# Nanobody design against an Actinomycetota metallopeptidase family protein

A phenylalanine is the only aromatic residue in the binding site of this target, a metallopeptidase family protein from Actinomycetota. It sits on a strand beside a helical surface that mixes hydrophobic and acidic side chains. The binder is a 126-residue nanobody. All structures and binding outcomes here come from computed models of the complex, and none is measured.

Target sequence: MVDVTPEEFEELVADALDEVPPDLLDLLDNVVFLVEDEAPADDPDLLGLYEGIPQTERDAGWGLANLPDTIRLFRGPLTRMCEDREDLREEVVITVVHEIAHHFGIDEQALHDLGWG

Starting nanobody: QVQLVESGGGLVQAGGSLRLSCAASGRTNSVRGVGWFRQAPGKEREIVGAIRLLLPSTYYADSVRGRVTISRDYAQNTVYLQMNSLKPEDTAVYYCAAVYGFSSRAVLREEGYQYWGQGTQVTVSS

Structure prediction before any mutation:
């Protein structure tokens, strides 16, 4: 378990995002990352969560089409599974890559082609 | 490649307000943050504040803290600098700039910014 404040965690997340393949991040359209202290009570070990309006609805819609999707990263679960800040940064990168890949249906070969090994 | 265009500058009396806009076009999905900088005559360019776009957070220089707010419009690829309680010492050319990194070392330092607008003049009269 690594001990970081919410502010330190947000800065570590910023550093981790610099390690995510740029071409993978470039798939995101109108998406923001949010940091939170704890995962939902019904899934307390959840590391990250992609939520939002499907892209097809954005293309067709009025009004809510401008609200961003979110990728939430949960400080509690992430810090509890990691031994130091370097482990935490790596786990944040992994979590982000997997949330993006899952959302877009990107398999392991396609991830590798975008620079993720 | 991203192009940045500032607008909203002008002449305003001390105590007044202005909202500057930084409109981005081109490969905007790669922009990770936007910084606002200013350069007064005879002085070095200095940061006013910055916003991370994908991991939202804002930073403000001490000289303007409490008087400025940076916000974004997701639909228009535009970042705003709202300046209130303007003083004659706020007179400067204001620039927006784009950074491709998320870290504080990239976002808070002029050297981290790769693309710059041409600037907009703000003049605050007594």
């Amino acid at each position: 378990m690594v001990d970081v404040t919410p502010e330190e965690f947000e800065e570590l997340v910023a550093d981790a995002l610099d390690e995510v393949p740029p071409d993978l991040l470039d798939l995101l359209d109108n998406v923001v990352f949010l940091v939170e202290d704890e995962a939902p009570a019904d899934d307390p070990d959840l590391l990250g969560l992609y939520e939002g309006i499907p892209q097809t609805e954005r293309d067709a819609g009025w009004g809510l089409a401008n609200l961003p999707d979110t990728i939430r990263l949960f400080r509690g679960p992430l810090t509890r599974m990691c031994e130091d800040r370097e482990d935490l940064r790596e786990e944040v990168v992994i979590t982000v890559v997997h949330e993006i890949a899952h959302h877009f249906g990107i398999d392991e070969q396609a991830l590798h082609d975008l620079g993720w090994g | 490649q991203v192009q940045l265009v500032e607008s909203g500058g002008g002449l305003v009396q001390a105590g007044g307000s202005l909202r500057l806009s930084c409109a981005a076009s081109g490969r905007t999905n790669s922009v990770r943050g936007v910084g606002w900088f200013r350069q007064a005559p005879g002085k070095e360019r200095e940061i006013v504040g910055a916003i991370r776009l994908l991991l939202p957070s804002t930073y403000y220089a001490d000289s303007v803290r409490g008087r400025v707010t940076i916000s974004r419009d997701y639909a228009q690829n535009t970042v705003y600098l709202q300046m209130n309680s303007l003083k004659p010492e706020d007179t400067a050319v204001y620039y927006c700039a784009a950074v491709y990194g998320f870290s504080s070392r990239a976002v808070l330092r002029e050297e981290g910014y790769q693309y710059w607008g041409q600037g907009t003049q703000v003049t605050v009269s007594s």

Numbering runs sequentially along each chain and follows no antibody scheme. Mutations are always in the binder. Each design is built on the current lead, initially the starting nanobody, and compared with it.

Design 1. F102Q replaces a CDR3 phenylalanine that lies against target Ala14, Leu17, Asp18 and Leu25. The binder bearing it is predicted to hold the target better, and becomes the current lead. Gln102 touches only target Asp18, but binder Leu54 now reaches target Leu17 and Leu25. Removing the rigid ring may give CDR2 room to settle.

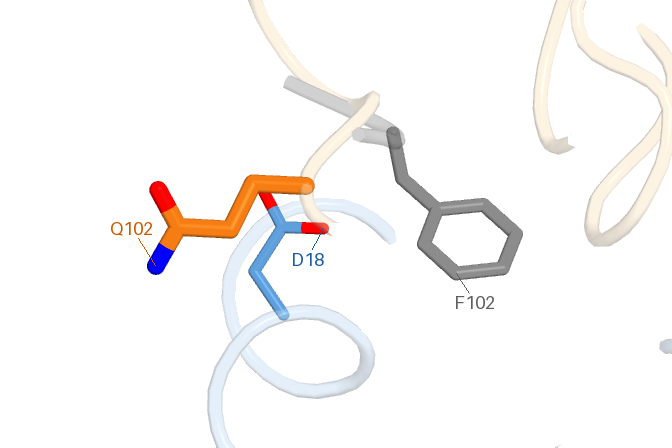
F102Q beside target Asp18, with the old side chain gray, the new one orange and target residues blue, as in all close-ups. The close-ups each come from a single predicted structure, whose polar contacts are dashed; only those that persist from model to model count as bonds in the text.

Design 2. L53D changes a CDR2 leucine that only grazes target Val32. In the modelled complex, this variant binds far less favorably than the current lead. Asp53 is equally peripheral, yet binder Asn29 and Ser30 lose their hydrogen bonds to target Asp26. A carboxylate here may unsettle the loops or be repelled by the acidic target.

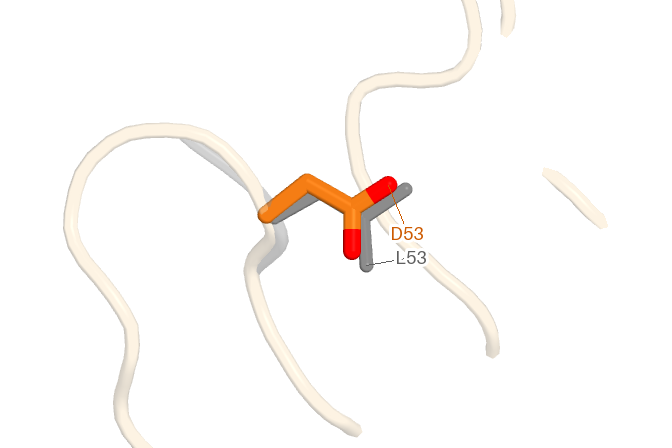
L53D, with no target residue near enough to draw.

Design 3. R27Y+P56A+Q102F alters all three CDRs. Binder Arg27 forms a salt bridge with target Asp26, Pro56 rests on target Val32, and Gln102 touches target Asp18. The variant is a worse predicted binder. The salt bridge disappears, Ala56 hardly reaches the valine, and with Phe102 back, binder Leu54 loses target Leu17 and Leu25. Any of these could contribute.

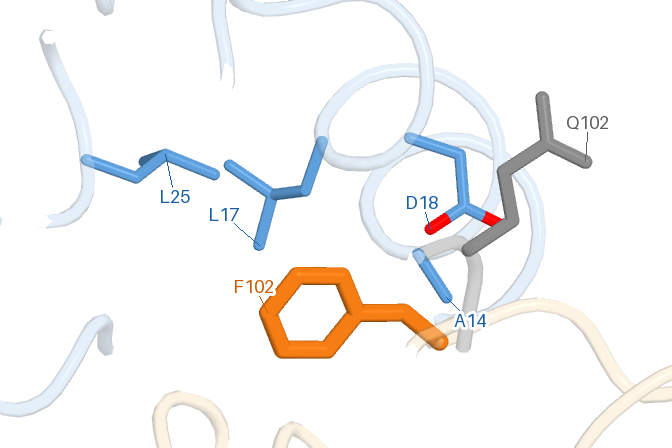
Q102F with target Ala14, Leu17, Asp18 and Leu25.

Design 4. N29Y+R32E+S103D replaces three polar residues. Binder Asn29 hydrogen-bonds to the backbone of target Asp26 and Leu28, Arg32 lies on target Leu25 and pairs with Asp26, and the Ser103 backbone bonds to target Asp18. Predicted affinity falls sharply, and the model finds no reliable binding arrangement. Two new acids facing an acidic surface are plausible culprits, but the tyrosine could also be responsible.

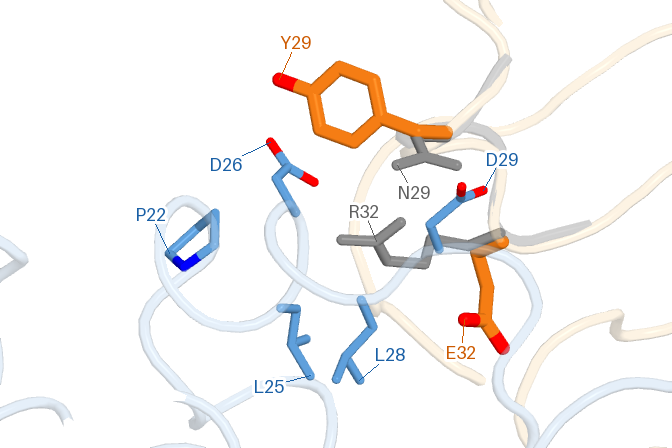
N29Y+R32E overlaid on the earlier pose, near target Leu25, Asp26 and Leu28.

Design 5. L55T shortens a CDR2 leucine nestled among target Glu10, Val13, Ala14 and Phe33. In the model, it is unfavorable to binding. Of those partners, Thr55 keeps only Ala14, and new contacts nearby do not compensate. Threonine is probably too short and polar to fill this space between helix and strand.

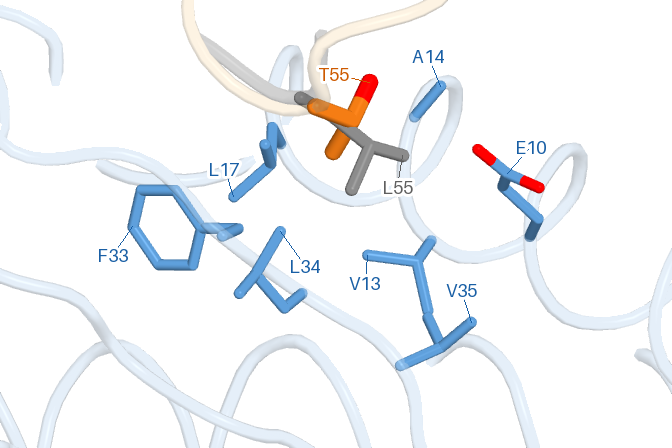
L55T with target Glu10, Val13, Ala14 and Phe33.

Design 6. Q102M replaces the glutamine resting on target Asp18. The resulting binder is expected to hold the target about as well as the current lead, which stays in place. Met102 covers target Ala14 and Leu17, while binder Leu54 gives up that leucine. The position seems to accept a flexible, uncharged chain, whether polar or not.

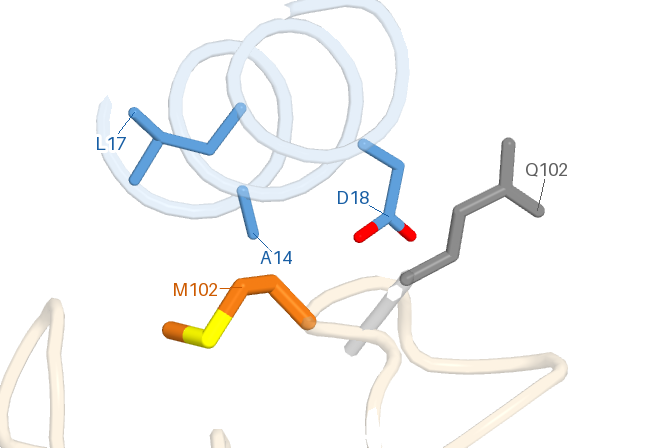
Q102M with target Ala14, Leu17 and Asp18.

Design 7. S103D changes the CDR3 serine whose backbone bonds to target Asp18. In the modelled complex, the variant binds about as favorably as the current lead and is not kept. Asp103 sits close to the like-charged target Asp18, but new hydrogen bonds from binder Ala75 and Gln102 may offset the repulsion. This mutation alone does not explain design 4.

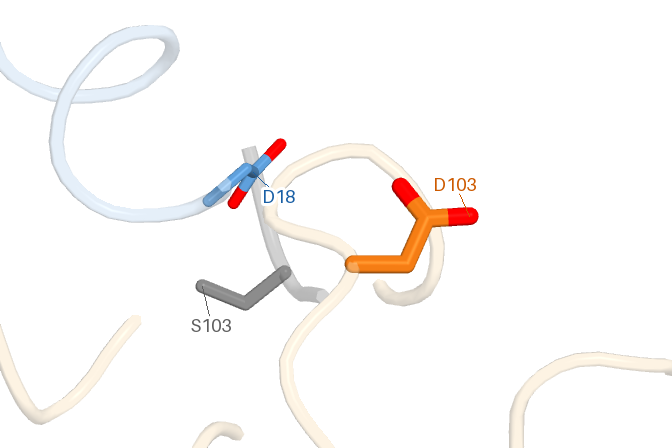
S103D beside target Asp18.

Design 8. N29Y replaces the CDR1 asparagine that bonds to the backbone of target Asp26 and Leu28. This variant is a far worse predicted binder, with no dependable placement on the target. A bulky ring probably cannot fit where the small amide meets the backbone. This mutation would be enough to account for design 4.

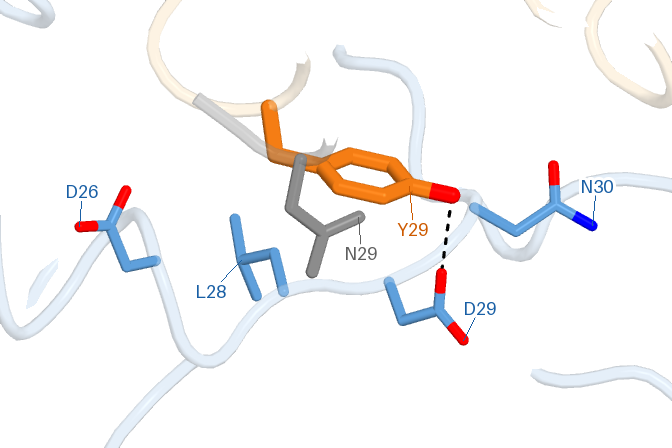
N29Y with target Asp26, Leu28, Asp29 and Asn30.

Design 9. L53F+V99I+G101R changes three residues with little direct contact. Binder Leu53 grazes target Val32, Val99 has no stable partner, and Gly101 just brushes target Asp18. Predicted affinity rises greatly, and this becomes the current lead. Arg101 lies against target Asp18 and forms a salt bridge with it, while Phe53 and Ile99 add no contacts. Binder Arg52 now pairs with target Glu10, and framework Tyr74 engages target Asp29 and Asn30. Added positive charge plausibly suits this surface, though the other two mutations may help by shaping the loops.

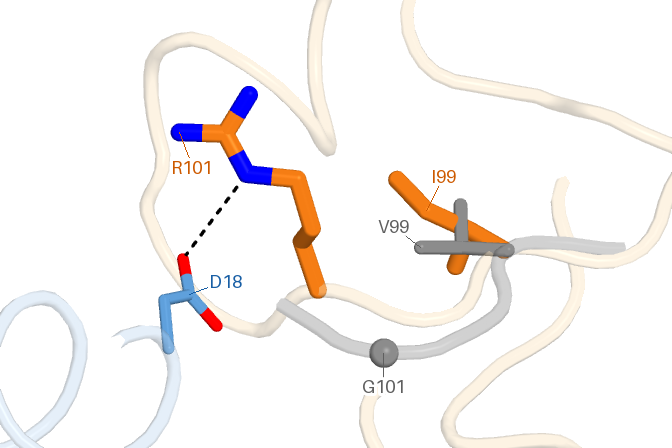
G101R and V99I, with target Asp18.

Design 10. R32V removes the CDR1 arginine that covers target Leu25 and pairs with Asp26. The model finds it strongly unfavorable to binding and cannot place the binder with confidence. Valine likely lacks both the reach and the charge needed here.

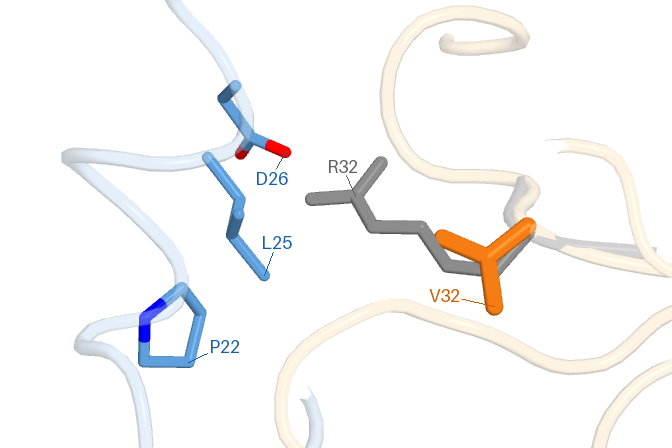
R32V overlaid on the earlier pose, with target Pro22, Leu25 and Asp26.

Design 11. L55P replaces the leucine held among target Glu10, Val13, Ala14 and Phe33. The binder bearing it is predicted to hold the target far worse, and no convincing complex emerges. Proline offers less hydrophobic reach and may distort the backbone next to binder Leu54, which hydrogen-bonds to the target strand.

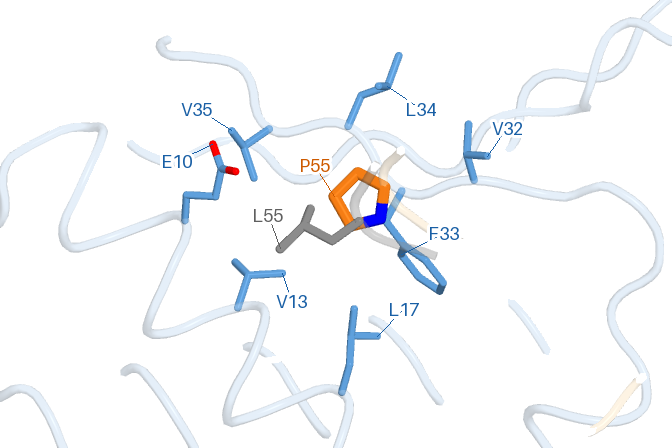
L55P overlaid on the earlier pose, with target Glu10, Val13, Leu17 and Phe33.

Design 12. F53Y adds a hydroxyl to the ring that skims target Val32. In the modelled complex, the variant binds about as favorably as the current lead and is not adopted. Contacts are unchanged, so the hydroxyl apparently finds neither a partner nor an obstacle on the target.

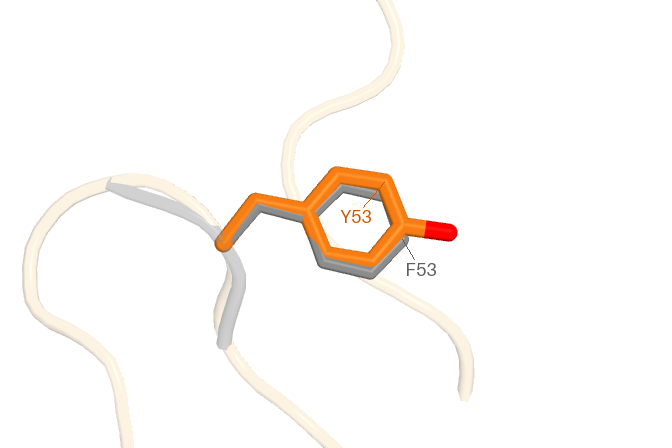
F53Y, with no target residue in drawing range.

Design 13. R101K replaces the arginine that lies against target Asp18 and pairs with it. The variant is about as good a predicted binder, and the current lead stays. Lys101 keeps the packing without the salt bridge, and binder Ser103 gains contact with target Asp15. A long, positive side chain may matter more than that particular ion pair.

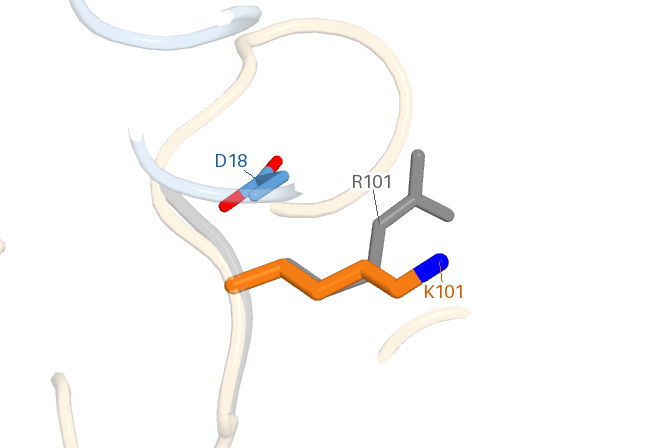
R101K beside target Asp18.

Design 14. R32L puts leucine in place of the arginine on target Leu25 and Asp26. Predicted affinity drops steeply. Leu32 makes no lasting contact, the binder shifts, and binder Asn29 and Arg101 lose their bonds to target Asp26 and Asp18. Together with valine, this suggests that hydrophobicity alone cannot replace the arginine.

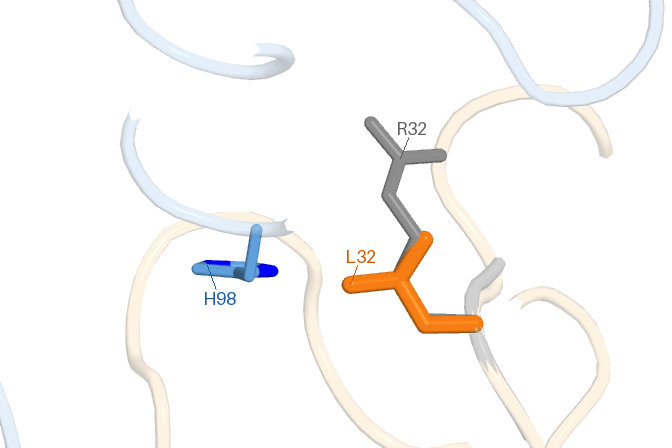
R32L, with target His98.

Design 15. S30H+L54V+R101V changes one residue in each CDR. Binder Ser30 hydrogen-bonds to target Asp26, Leu54 touches target Leu25 and Phe33, and Arg101 pairs with target Asp18. The combination appears unfavorable to binding in the model. His30 keeps the hydrogen bond, but Val54 no longer reaches target Leu25 and Val101 has no charge to offer. The two shorter side chains are likely causes, though neither is tested alone.

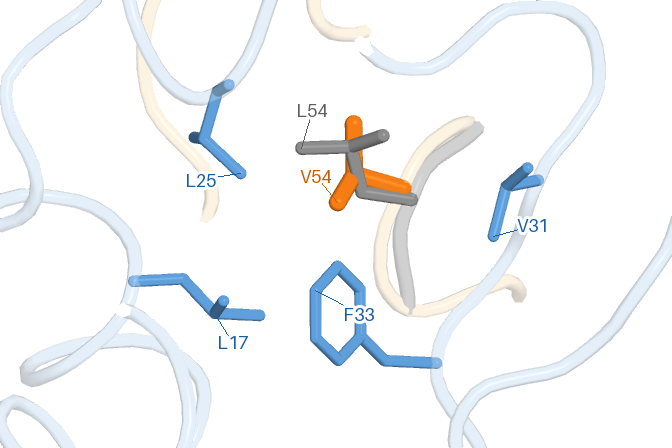
L54V with target Leu17, Leu25, Val31 and Phe33.

Design 16. F53L+L54I+Q102R alters CDR2 and CDR3. Binder Phe53 skims target Val32, Leu54 touches target Leu25 and Phe33, and Gln102 now covers target Ala14 and Leu17, with a backbone bond to Asp18. This binder is predicted to hold the target far worse. Leu53 and Ile54 preserve the old contacts, but Arg102 scarcely meets the target, and binder Arg101 leaves target Asp18 for Pro22 and Asp23. A displaced CDR3 may explain the loss, although no single mutation can be blamed.

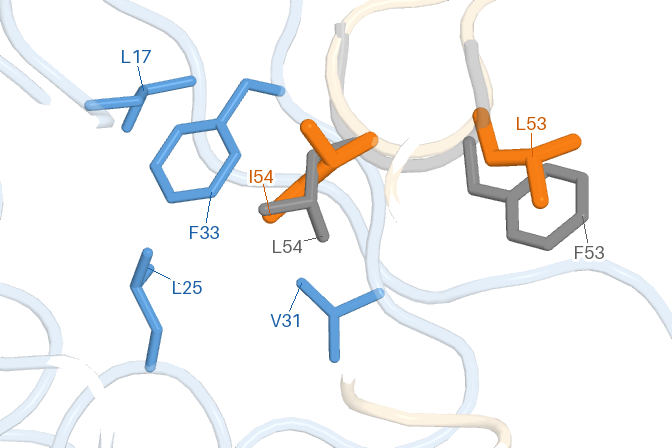
L54I and F53L, with target Leu17, Leu25, Val31 and Phe33.

Design 17. S30K+R52F+L55W replaces binder Ser30, bonded to target Asp26, Arg52, paired with target Glu10, and Leu55, lodged between helix and strand. In the model, the variant binds far less favorably and has no trustworthy pose. Phenylalanine cannot form the salt bridge and tryptophan may overfill the leucine's space, but the three effects cannot be separated.

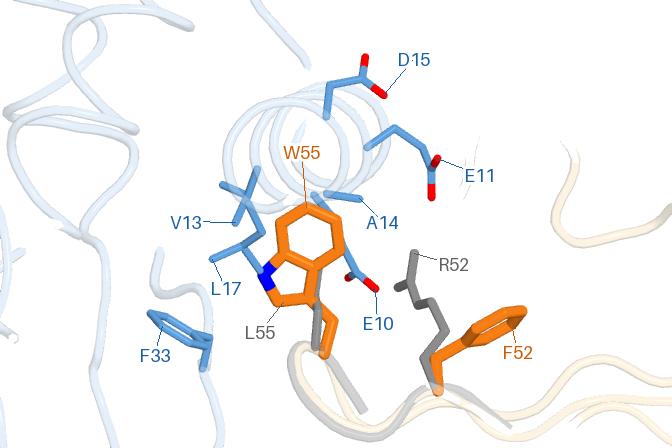
L55W and R52F overlaid on the earlier pose, with target Glu10, Glu11, Val13 and Phe33.

The best design overall is design 9, which carries L53F+V99I+G101R+F102Q. Its interface is modelled with confidence, and it is predicted to bind far better than the starting nanobody.

Final nanobody: QVQLVESGGGLVQAGGSLRLSCAASGRTNSVRGVGWFRQAPGKEREIVGAIRFLLPSTYYADSVRGRVTISRDYAQNTVYLQMNSLKPEDTAVYYCAAIYRQSSRAVLREEGYQYWGQGTQVTVSS

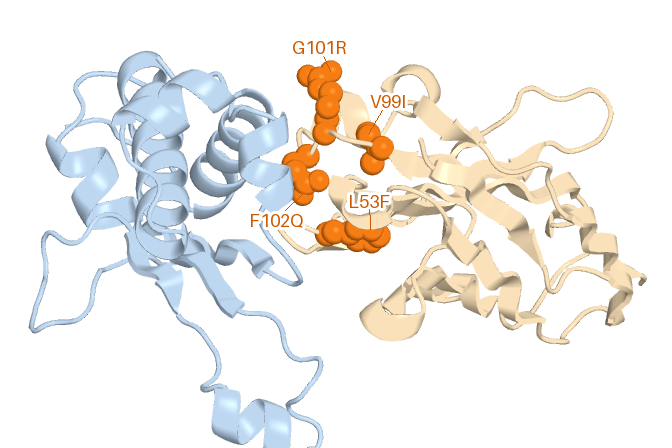
The final complex, with the target pale blue, the binder pale orange and the mutated side chains as orange spheres.

The predictions favor a hydrophobic center surrounded by positive and hydrogen-bonding side chains. At the center, binder Leu54 bonds backbone to backbone with target Phe33 and reaches target Leu25, while binder Leu55 fills the space by target Val13, Ala14 and Phe33. Leucine suits both positions.

Around them, binder Arg27, Asn29, Ser30 and Arg32 converge on target Asp26, with Asn29 and Arg32 especially sensitive to the replacements tried. Binder Arg52 and Arg105 meet target Glu10 and Asp15. Near target Asp18, the models favor arginine or lysine at binder position 101 and glutamine or methionine at 102. Binder position 53 accepts either phenylalanine or tyrosine.

The predictions argue against tyrosine at binder position 29, aliphatic residues at 32, aspartate at 53, and threonine or proline at 55. Added negative charge brings no predicted gain in any design that includes it, although position 103 tolerates it.